# Minibinder variants against an SCP2 domain-containing protein

The target was an SCP2 domain-containing protein from Aquificota.

Target sequence: MNKKVVLGTVLSLSFISMSYAADPWMGPEWTKKFCDYWNQNLQTTMAEWAEYNVKKEKGYKTIQFYRQDCNPHKKVEVRIKYENGKAVCIYGGEAKDPNPEFVMYATDQNWKSLAKGEFGFMGMGIMSKMTFQGSKVEAMKFMEPFKAFLIGLGKVPYSDSCP

Starting binder sequence: DEEARAIIEDELAKVADELSEADLEQIRQVGQVAATFNAEEAEAYLDYAQRTTPPMLQSDDPGVTPEDARKMRPTGRRIAQKLLERQRRLEA

Folding the sequences together gives this model.
């Protein structure tokens, strides 16, 4: 009676522990999927930004980002090329651009808040919830695209595991 | 820095009777961050703030109700404008 019940209990716990969540948020695998999300949802919205001040010799703009709560800090990036009137994501994965146009980092709590569209009064919560490295003038000129990017970070399934 | 603080507090004083302390603090935070901008950044921020008034009040600040944003935005914009004017003088 008791021996067979114990076996069934052990198997149940084992199967629960083997349930696989989505990729770690802002890890290389997740960021590759986010690049796919970009190409399905953000190409038109981000088009003017993708063309703005792009350097001819580089031909694309790079956004790097990472989660402050994860140690070590593992940066990821998306590379965006303006092609045929659209902002095309041509790479999503581990950060490899030595000269990104933007680097962003925040706590997980703040990233989740931003991904819900919680931008604060007159958008100032964006600057208070993240550390932003790059042209603030450009970010402000393209604030609506920037907000769409932030909301998009929450649209690709993820787990809270660190990359 | 002292001029920026005076700008912020003078504008808050004009509306202190109409807004909660939490609302006043949110406007103060806008002013405090905007005071750190150079003139080009401050101009870009004011342009953003002016663009968002008609259509963006409905959806831009999901953590702030449209009614609260409508009561608070005129003061926030005045502060941003005055801080831009200050910054232009400092950089001239």
């Amino acid at each position: 009676m008791n021996k067979k019940v114990v076996l069934g209990t052990v198997l149940s716990l084992s199967f629960i522990s083997m349930s696989y969540a989505a990729d770690p948020w802002m890890g290389p695998e997740w960021t590759k999927k986010f690049c796919d999300y970009w190409n399905q949802n953000l190409q038109t919205t981000m088009a003017e930004w993708a063309e703005y001040n792009v350097k001819k010799e580089k031909g694309y703009k790079t956004i790097q980002f990472y989660r402050q709560d994860c140690n070590p800090h593992k940066k990821v990036e998306v590379r965006i090329k303006y092609e045929n009137g659209k902002a095309v994501c041509i790479y999503g994965g581990e950060a490899k651009d030595p000269n990104p146009e933007f680097v962003m980092y925040a706590t997980d709590q703040n990233w989740k808040s931003l991904a819900k569209g919680e931008f604060g009064f007159m958008g100032m919560g964006i600057m208070s919830k993240m550390t932003f490295q790059g042209s603030k003038v450009e970010a402000m000129k393209f604030m609506e695209p920037f907000k769409a990017f932030l909301i998009g970070l929450g649209k690709v399934p993820y787990s809270d595991s660190c990359p | 820095d002292e001029e920026a603080r005076a700008i912020i507090e003078d504008e808050l004083a004009k509306v202190a009777d109409e807004l909660s302390e939490a609302d006043l603090e949110q406007i103060r935070q806008v002013g405090q961050v905007a005071a750190t901008f150079n003139a080009e950044e401050a101009e870009a921020y004011l342009d953003y703030a002016q663009r968002t008034t008609p259509p963006m009040l409905q959806s831009d600040d999901p953590g702030v109700t449209p009614e609260d944003a409508r009561k608070m935005r005129p003061t926030g914009r005045r502060i941003a404008q005055k801080l831009l004017e200050r910054q232009r003088r400092l950089e001239a």

Every structure and outcome described here was computed, and none was measured in an assay.

1. Benchmarked against the starting design, the D61V variant ranked about equally for predicted binding. The binder's D61 sat in a loop and rested against target G120. Valine kept that contact and also reached target F121, but the neighbouring binder residue D60 lost its salt bridge to target K147. The gain and the loss may have offset each other, and the starting design was retained.

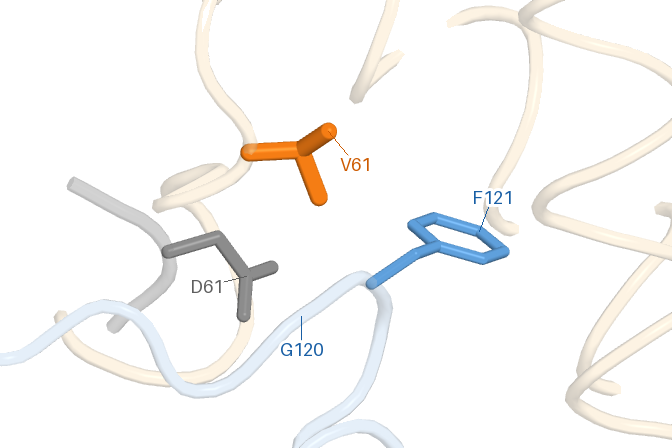
D61V beside target G120 and F121, with the old binder superposed on the new pose, the old side chain in gray, the new one in orange and target residues in blue. Throughout, dashed lines are the polar contacts of just the one model drawn; the text goes by what most predictions agree on, which may be fewer bonds.

2. Together, R51Q and D60G left predicted affinity essentially as it was. In the binder, R51 of helix 3 had hydrogen-bonded to the backbone of target M140, and D60 of helix 4 had paired with target K147. Neither replacement held a lasting contact, and binder D61 and R73 also let go of target G120 and F121, respectively. These polar links apparently contributed little overall, perhaps because water competes well for such groups. Neither mutation was kept.

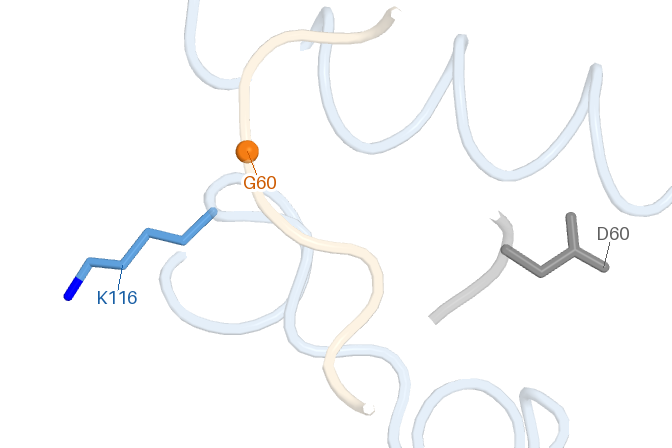
D60G shown with target K116, the old binder superposed on the new pose.

3. With F37V and E41D, predicted binding worsened sharply. The binder's loop residue F37 had lain against target M124 and M140, and E41 in helix 3 against target K136. The variant could not be placed reliably on the target, so there were no new contacts to interpret. Removing an aromatic ring from the methionines was a plausible cause, but the shorter acid at position 41 may also have mattered. The pair was discarded.

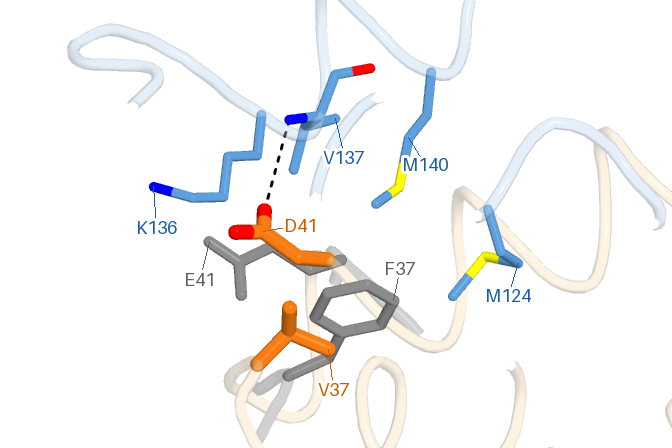
F37V and E41D shown with target M124, K136, V137 and M140.

4. The V30A and P62D variant was a keeper, predicted to bind better than the starting design. In binder helix 2, alanine retained valine's contacts with target F121 and M124 but gave up M122, which now met binder A49. In the loop, D62 only grazed target E118, where proline had packed. Binder Y45 lost its hydrogen bond to the target M122 backbone, and binder R73 eased off target F121. The smaller residue at position 30 may have let the target's loop settle differently, although neither mutation was tested alone. This became the best design so far.

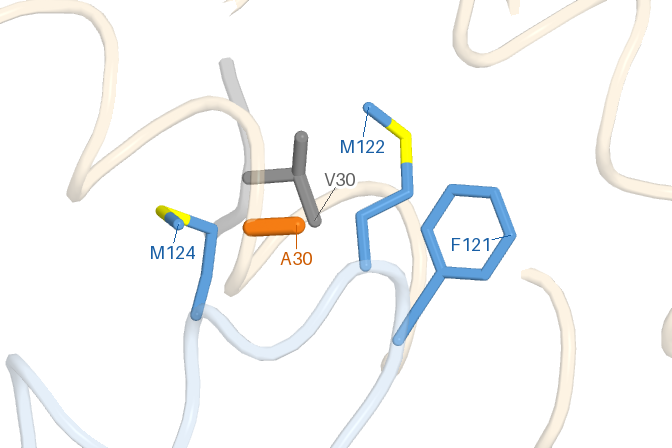
V30A shown with target F121, M122 and M124.

5. With I27W and E40R swapped in, the binder ended up much weaker in the prediction. Tryptophan in helix 2 still met target F121, as isoleucine had, while arginine in helix 3 all but lost glutamate's contact with target V137. Binder A30 came off target F121, and binder V33 shifted from target M124 to S128. The bulky indole may have displaced helix 2, and a positive charge near target K136 could have added to the cost. Both mutations were rejected.

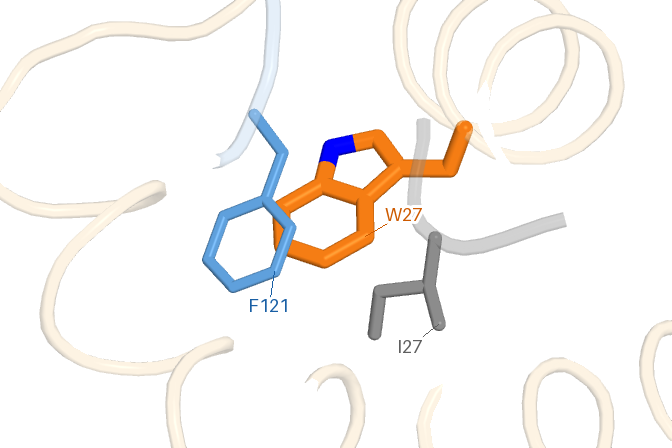
I27W shown with target F121.

6. Relative to the best design so far, F37E and D62L made for a far poorer predicted binder. F37 had been packing against target M124, K136 and M140, and glutamate found no stable partner there. L62 restored packing on target E118 and binder Y48 gained target M124, but binder Y45 and A49 both lost target M122. This was another large drop involving F37, which suggested that the methionine-rich patch needed its broad nonpolar ring, though a second mutation again clouded the reading. The pair was not kept.

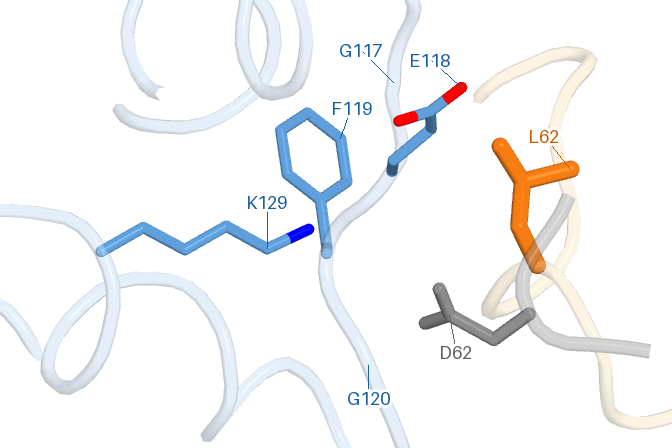
D62L shown with target G117, E118, F119, G120 and K129.

7. Tried again, now in the background of V30A and P62D, D61V ranked level with the best design so far for predicted binding. Here the binder's loop aspartate had no persistent contact with the target, whereas valine reached target F121. As in the first variant, bringing a hydrophobic group to that ring from position 61 gave no clear benefit, and D61 stayed.

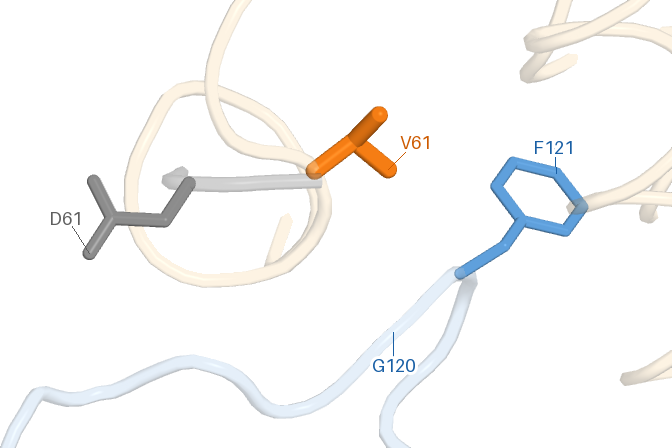
D61V shown with target G120 and F121, the old binder overlaid on the new pose.

8. On its own, R73I improved predicted affinity for the target. The residue, in binder helix 5, was marginal to the interface either way: arginine brushed target F121, and isoleucine brushed target M122. The gains appeared elsewhere, with binder T52 packing against target M122, L57 against target F121 and D60 against target F119. Replacing a long, charged side chain with a compact hydrophobic one may have let this part of the binder close more snugly around the target's loop. R73I joined V30A and P62D in the best design so far.

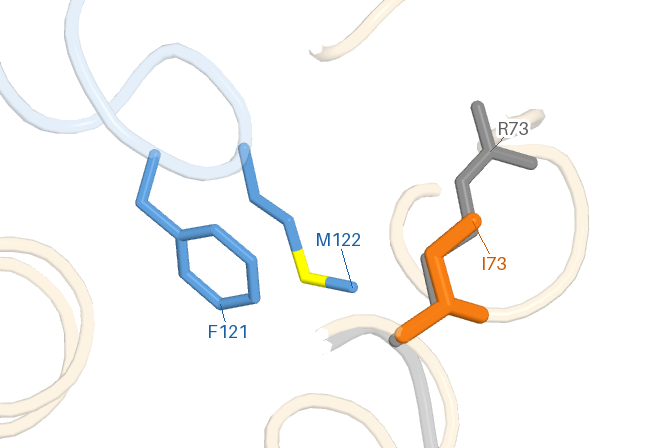
R73I shown with target F121 and M122.

9. For Y45F, the prediction was that binding held. Phenylalanine in binder helix 3 lay against target M122, M124 and M140, just as tyrosine had. Aromatic rings pack well with the flexible, polarizable side chain of methionine, and the tyrosine hydroxyl seemed to add little in this background. With nothing gained, Y45 was retained.

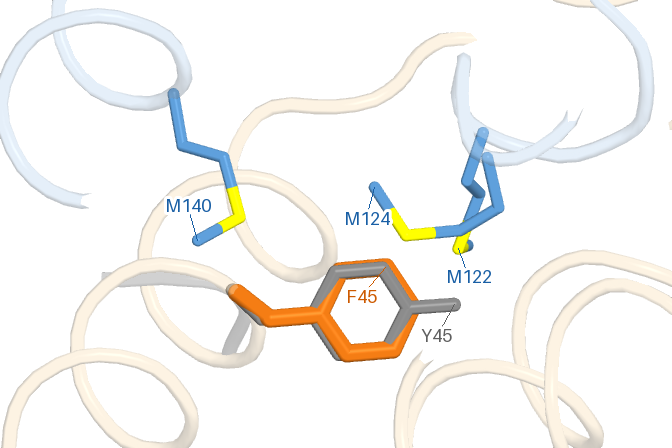
Y45F shown with target M122, M124 and M140.

10. The M72R variant was one to drop, as it was predicted to bind the target less well. Arginine in binder helix 5 still touched target F121, as methionine had, but binder T52 lost target M122 and binder L57 lost target F121. Both contacts had arrived with R73I. A charged guanidinium group probably suited the nonpolar surroundings of the target's ring poorly, a reading consistent with the benefit of removing the arginine next door.

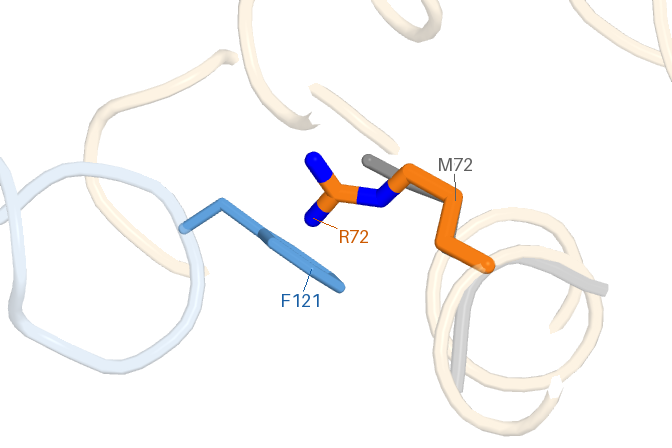
M72R shown with target F121.

11. Once A49L and R77M were swapped in, the modelled binder ended up far weaker. Leucine in helix 3 kept alanine's contact with target M122, while methionine in helix 5 lost even the glancing contact that arginine had made with it. The surroundings of target M122 rearranged: binder Y45 left it, M56 reached it, and Y48 hydrogen-bonded to its backbone while losing a bond to target E144. Binder I73 gained target F121, but A44 lost target M140. Leucine may have crowded the space that target M122 occupied, though R77M could not be excluded as a cause. Neither was carried forward.

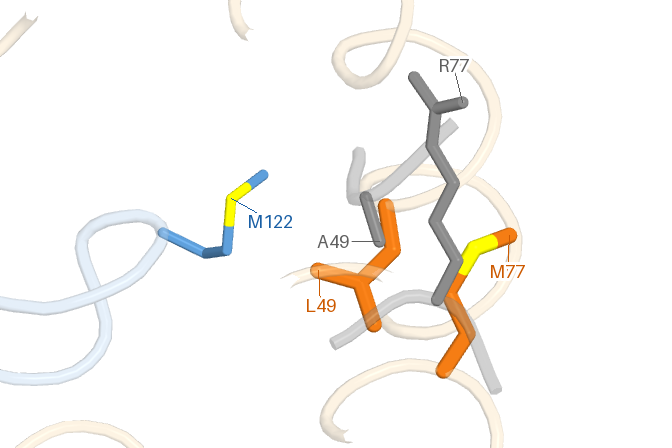
A49L and R77M shown with target M122.

12. Compared with the best design so far, E40I gave a roughly equivalent binder in the prediction. Both side chains, in binder helix 3, rested against target V137. Isoleucine might seem the more natural partner for a valine, but the methylene groups of glutamate apparently supplied as much packing as this spot could use. E40 remained.

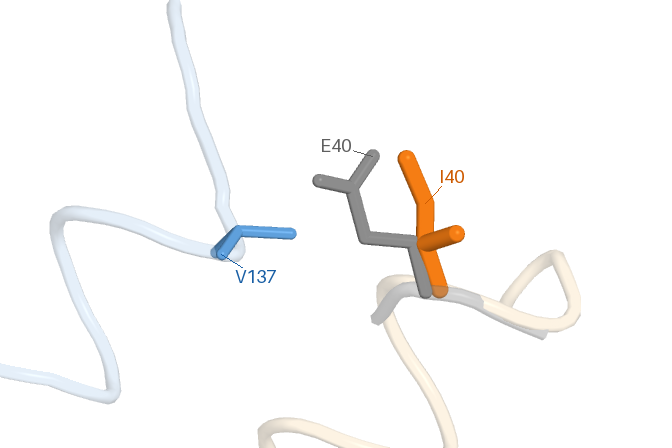
E40I shown with target V137.

13. Set against the best design so far, the Y48Q and M72I variant ranked lower for predicted binding. Y48 in binder helix 3 had packed against target M122 and M143 and hydrogen-bonded to target E144 and K147. Glutamine still touched both methionines but bonded to the target M122 backbone instead. I72 preserved the helix 5 contact with target F121. Elsewhere, binder I27, M56 and D60 lost their packing on target F121, E144 and F119, respectively, and D60 came close to the like charge of target E144. Losing tyrosine's reach to the charged residues was a plausible cause, but M72I may have shared the blame. Both were set aside.

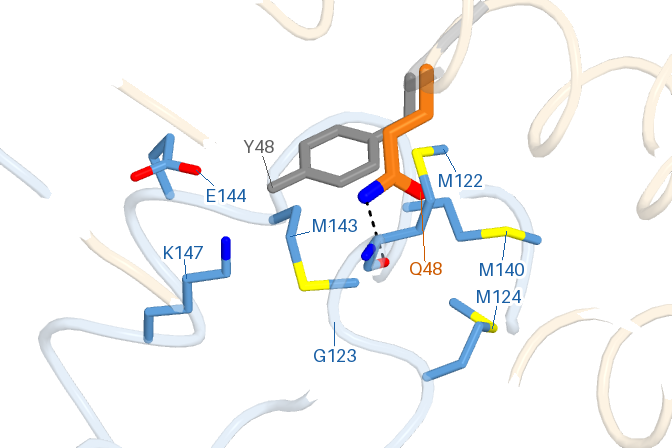
Y48Q shown with target M122, G123, M124, M140, M143, E144 and K147.

14. The Q26K mutation left computed affinity about where it stood. Glutamine in binder helix 2 had formed a hydrogen bond to the backbone of target F121, whereas lysine only skimmed that residue. The bond therefore appeared dispensable, much like the polar links removed in the second variant. Q26 was kept, since lysine offered no advantage.

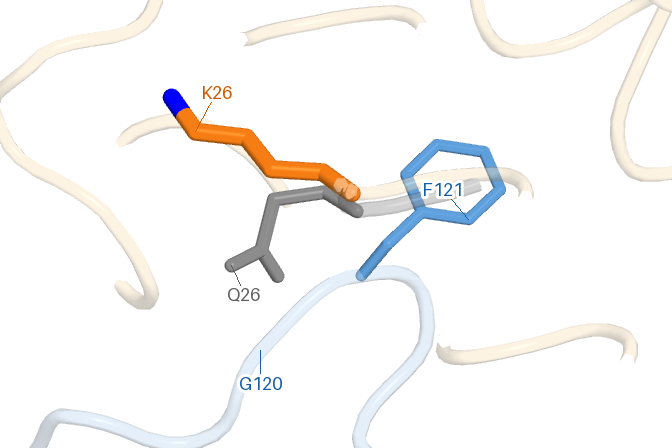
Q26K shown with target G120 and F121.

15. In the case of Y45H, predicted binding held steady. The smaller, more polar ring in binder helix 3 stayed against target M124 and M140 but no longer reached target M122. Taken with Y45F, this suggested that several kinds of flat ring could serve here, and that contact with target M122 from this position was optional. Tyrosine again stayed.

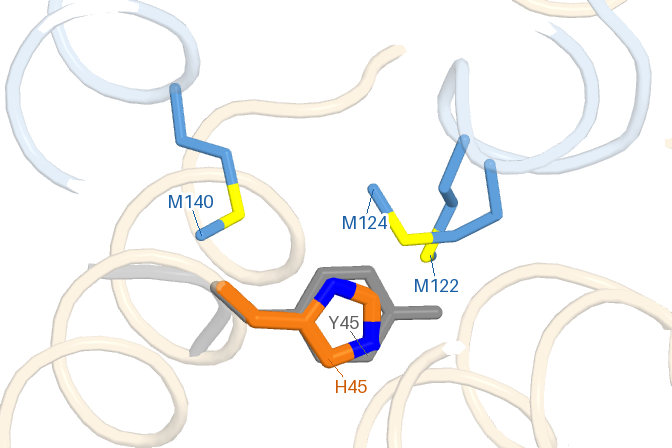
Y45H shown with target M122, M124 and M140.

16. The A30Y variant was dropped, with much worse predicted binding. Tyrosine in binder helix 2 added target M122 to alanine's contacts with target F121 and M124. However, binder Q26 lost its bond to the target F121 backbone, V33 lost target M127, and Y45 exchanged its packing on target M122 for a hydrogen bond to that residue's backbone. The large ring probably wedged helix 2 away from its seat, touching more of the target itself while spoiling the fit of its neighbours.

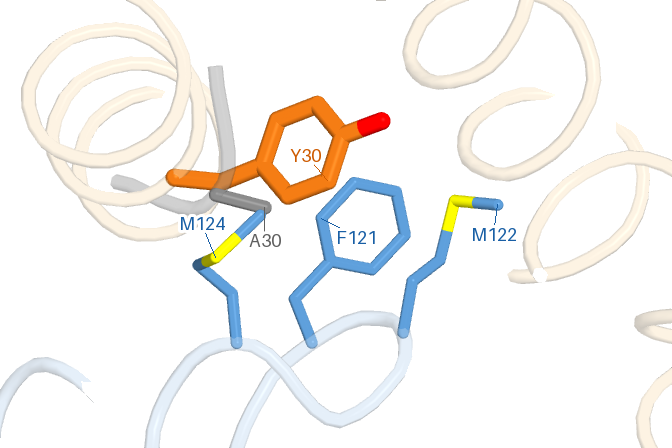
A30Y shown with target F121, M122 and M124.

17. With I27V swapped in, the binder was expected to bind much like the best design so far. Valine, shorter by one carbon, maintained the contact between binder helix 2 and target F121. A modest branched hydrophobic side chain thus seemed sufficient at this position. The mutation was not carried forward.

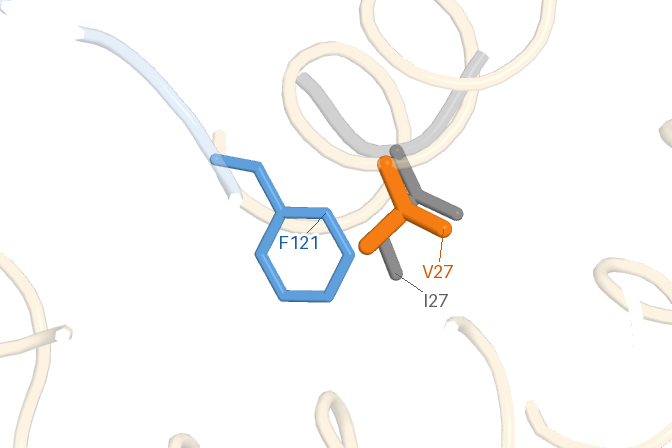
I27V shown with target F121.

18. Relative to the best design so far, Y48V and G76Y produced a much poorer predicted binder. Valine in helix 3 touched only target M140, giving up tyrosine's packing on target M122 and M143 and its hydrogen bonds to target E144 and K147. In helix 5, glycine had scarcely met target F121 and M122, and tyrosine pressed against both. Target F121 now contacted binder A69 and I73 and lost I27 and A30, as though the added bulk had pushed it from its place against helix 2. Either mutation could have accounted for the drop, and neither was kept.

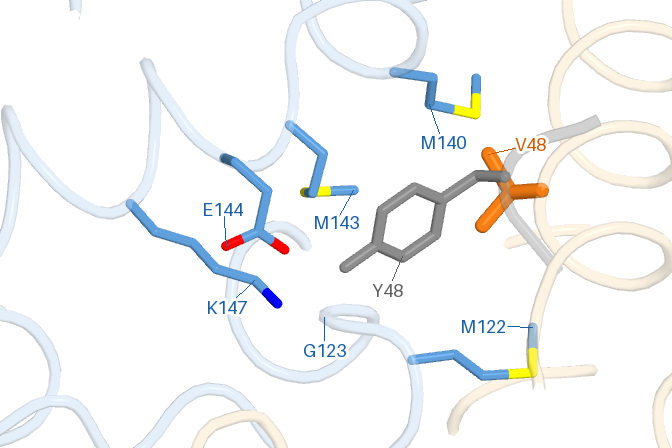
Y48V shown with target M122, G123, M140, M143, E144 and K147.

The best design overall carried V30A, P62D and R73I. It ranked far above the starting design for predicted binding, and its interface was modelled with confidence.

Final binder sequence: DEEARAIIEDELAKVADELSEADLEQIRQAGQVAATFNAEEAEAYLDYAQRTTPPMLQSDDDGVTPEDARKMIPTGRRIAQKLLERQRRLEA

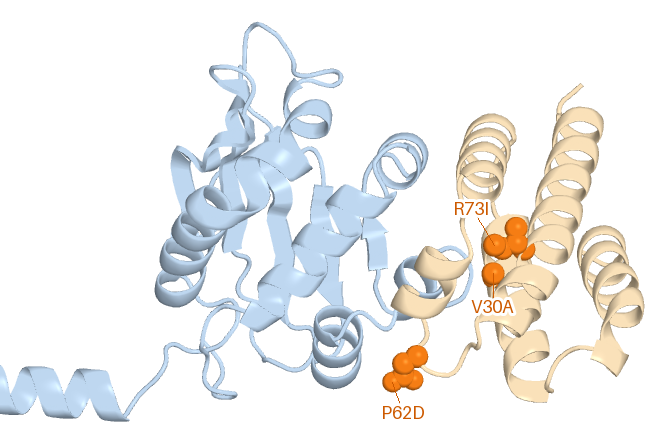
The whole final complex, with the target in pale blue, the binder in pale orange and the side chains that differ from the start as orange spheres.

What the predictions favored against this target was a close, largely nonpolar fit around its loop residues F121 and M122 and across its helical residues M124 and M140. Binder I27, A30, L57 and M72 surrounded target F121, while binder Y45, Y48, A49 and T52 held target M122. Isoleucine or valine served at binder position 27, methionine was preferred to arginine at 72, and isoleucine was preferred to arginine at 73. Aromatic side chains suited the target's methionines. Tyrosine, phenylalanine and histidine all served at binder position 45, and the predictions favored keeping F37 and Y48, the latter also bonding to target E144 and K147, although these two were only ever changed alongside another residue.

The predictions also favored leaving room for the target's loop, with alanine at binder positions 30 and 49 and glycine at 76. The main things to avoid were bulk at position 30, arginine at 72 or 73 and, on the weaker evidence of paired mutations, bulk at 27, 49 or 76 and loss of the rings at 37 or 48. Extra hydrophobicity at binder positions 40 and 61 brought no predicted gain, and the polar side-chain contacts from 26, 51 and 60 could be given up at little apparent cost.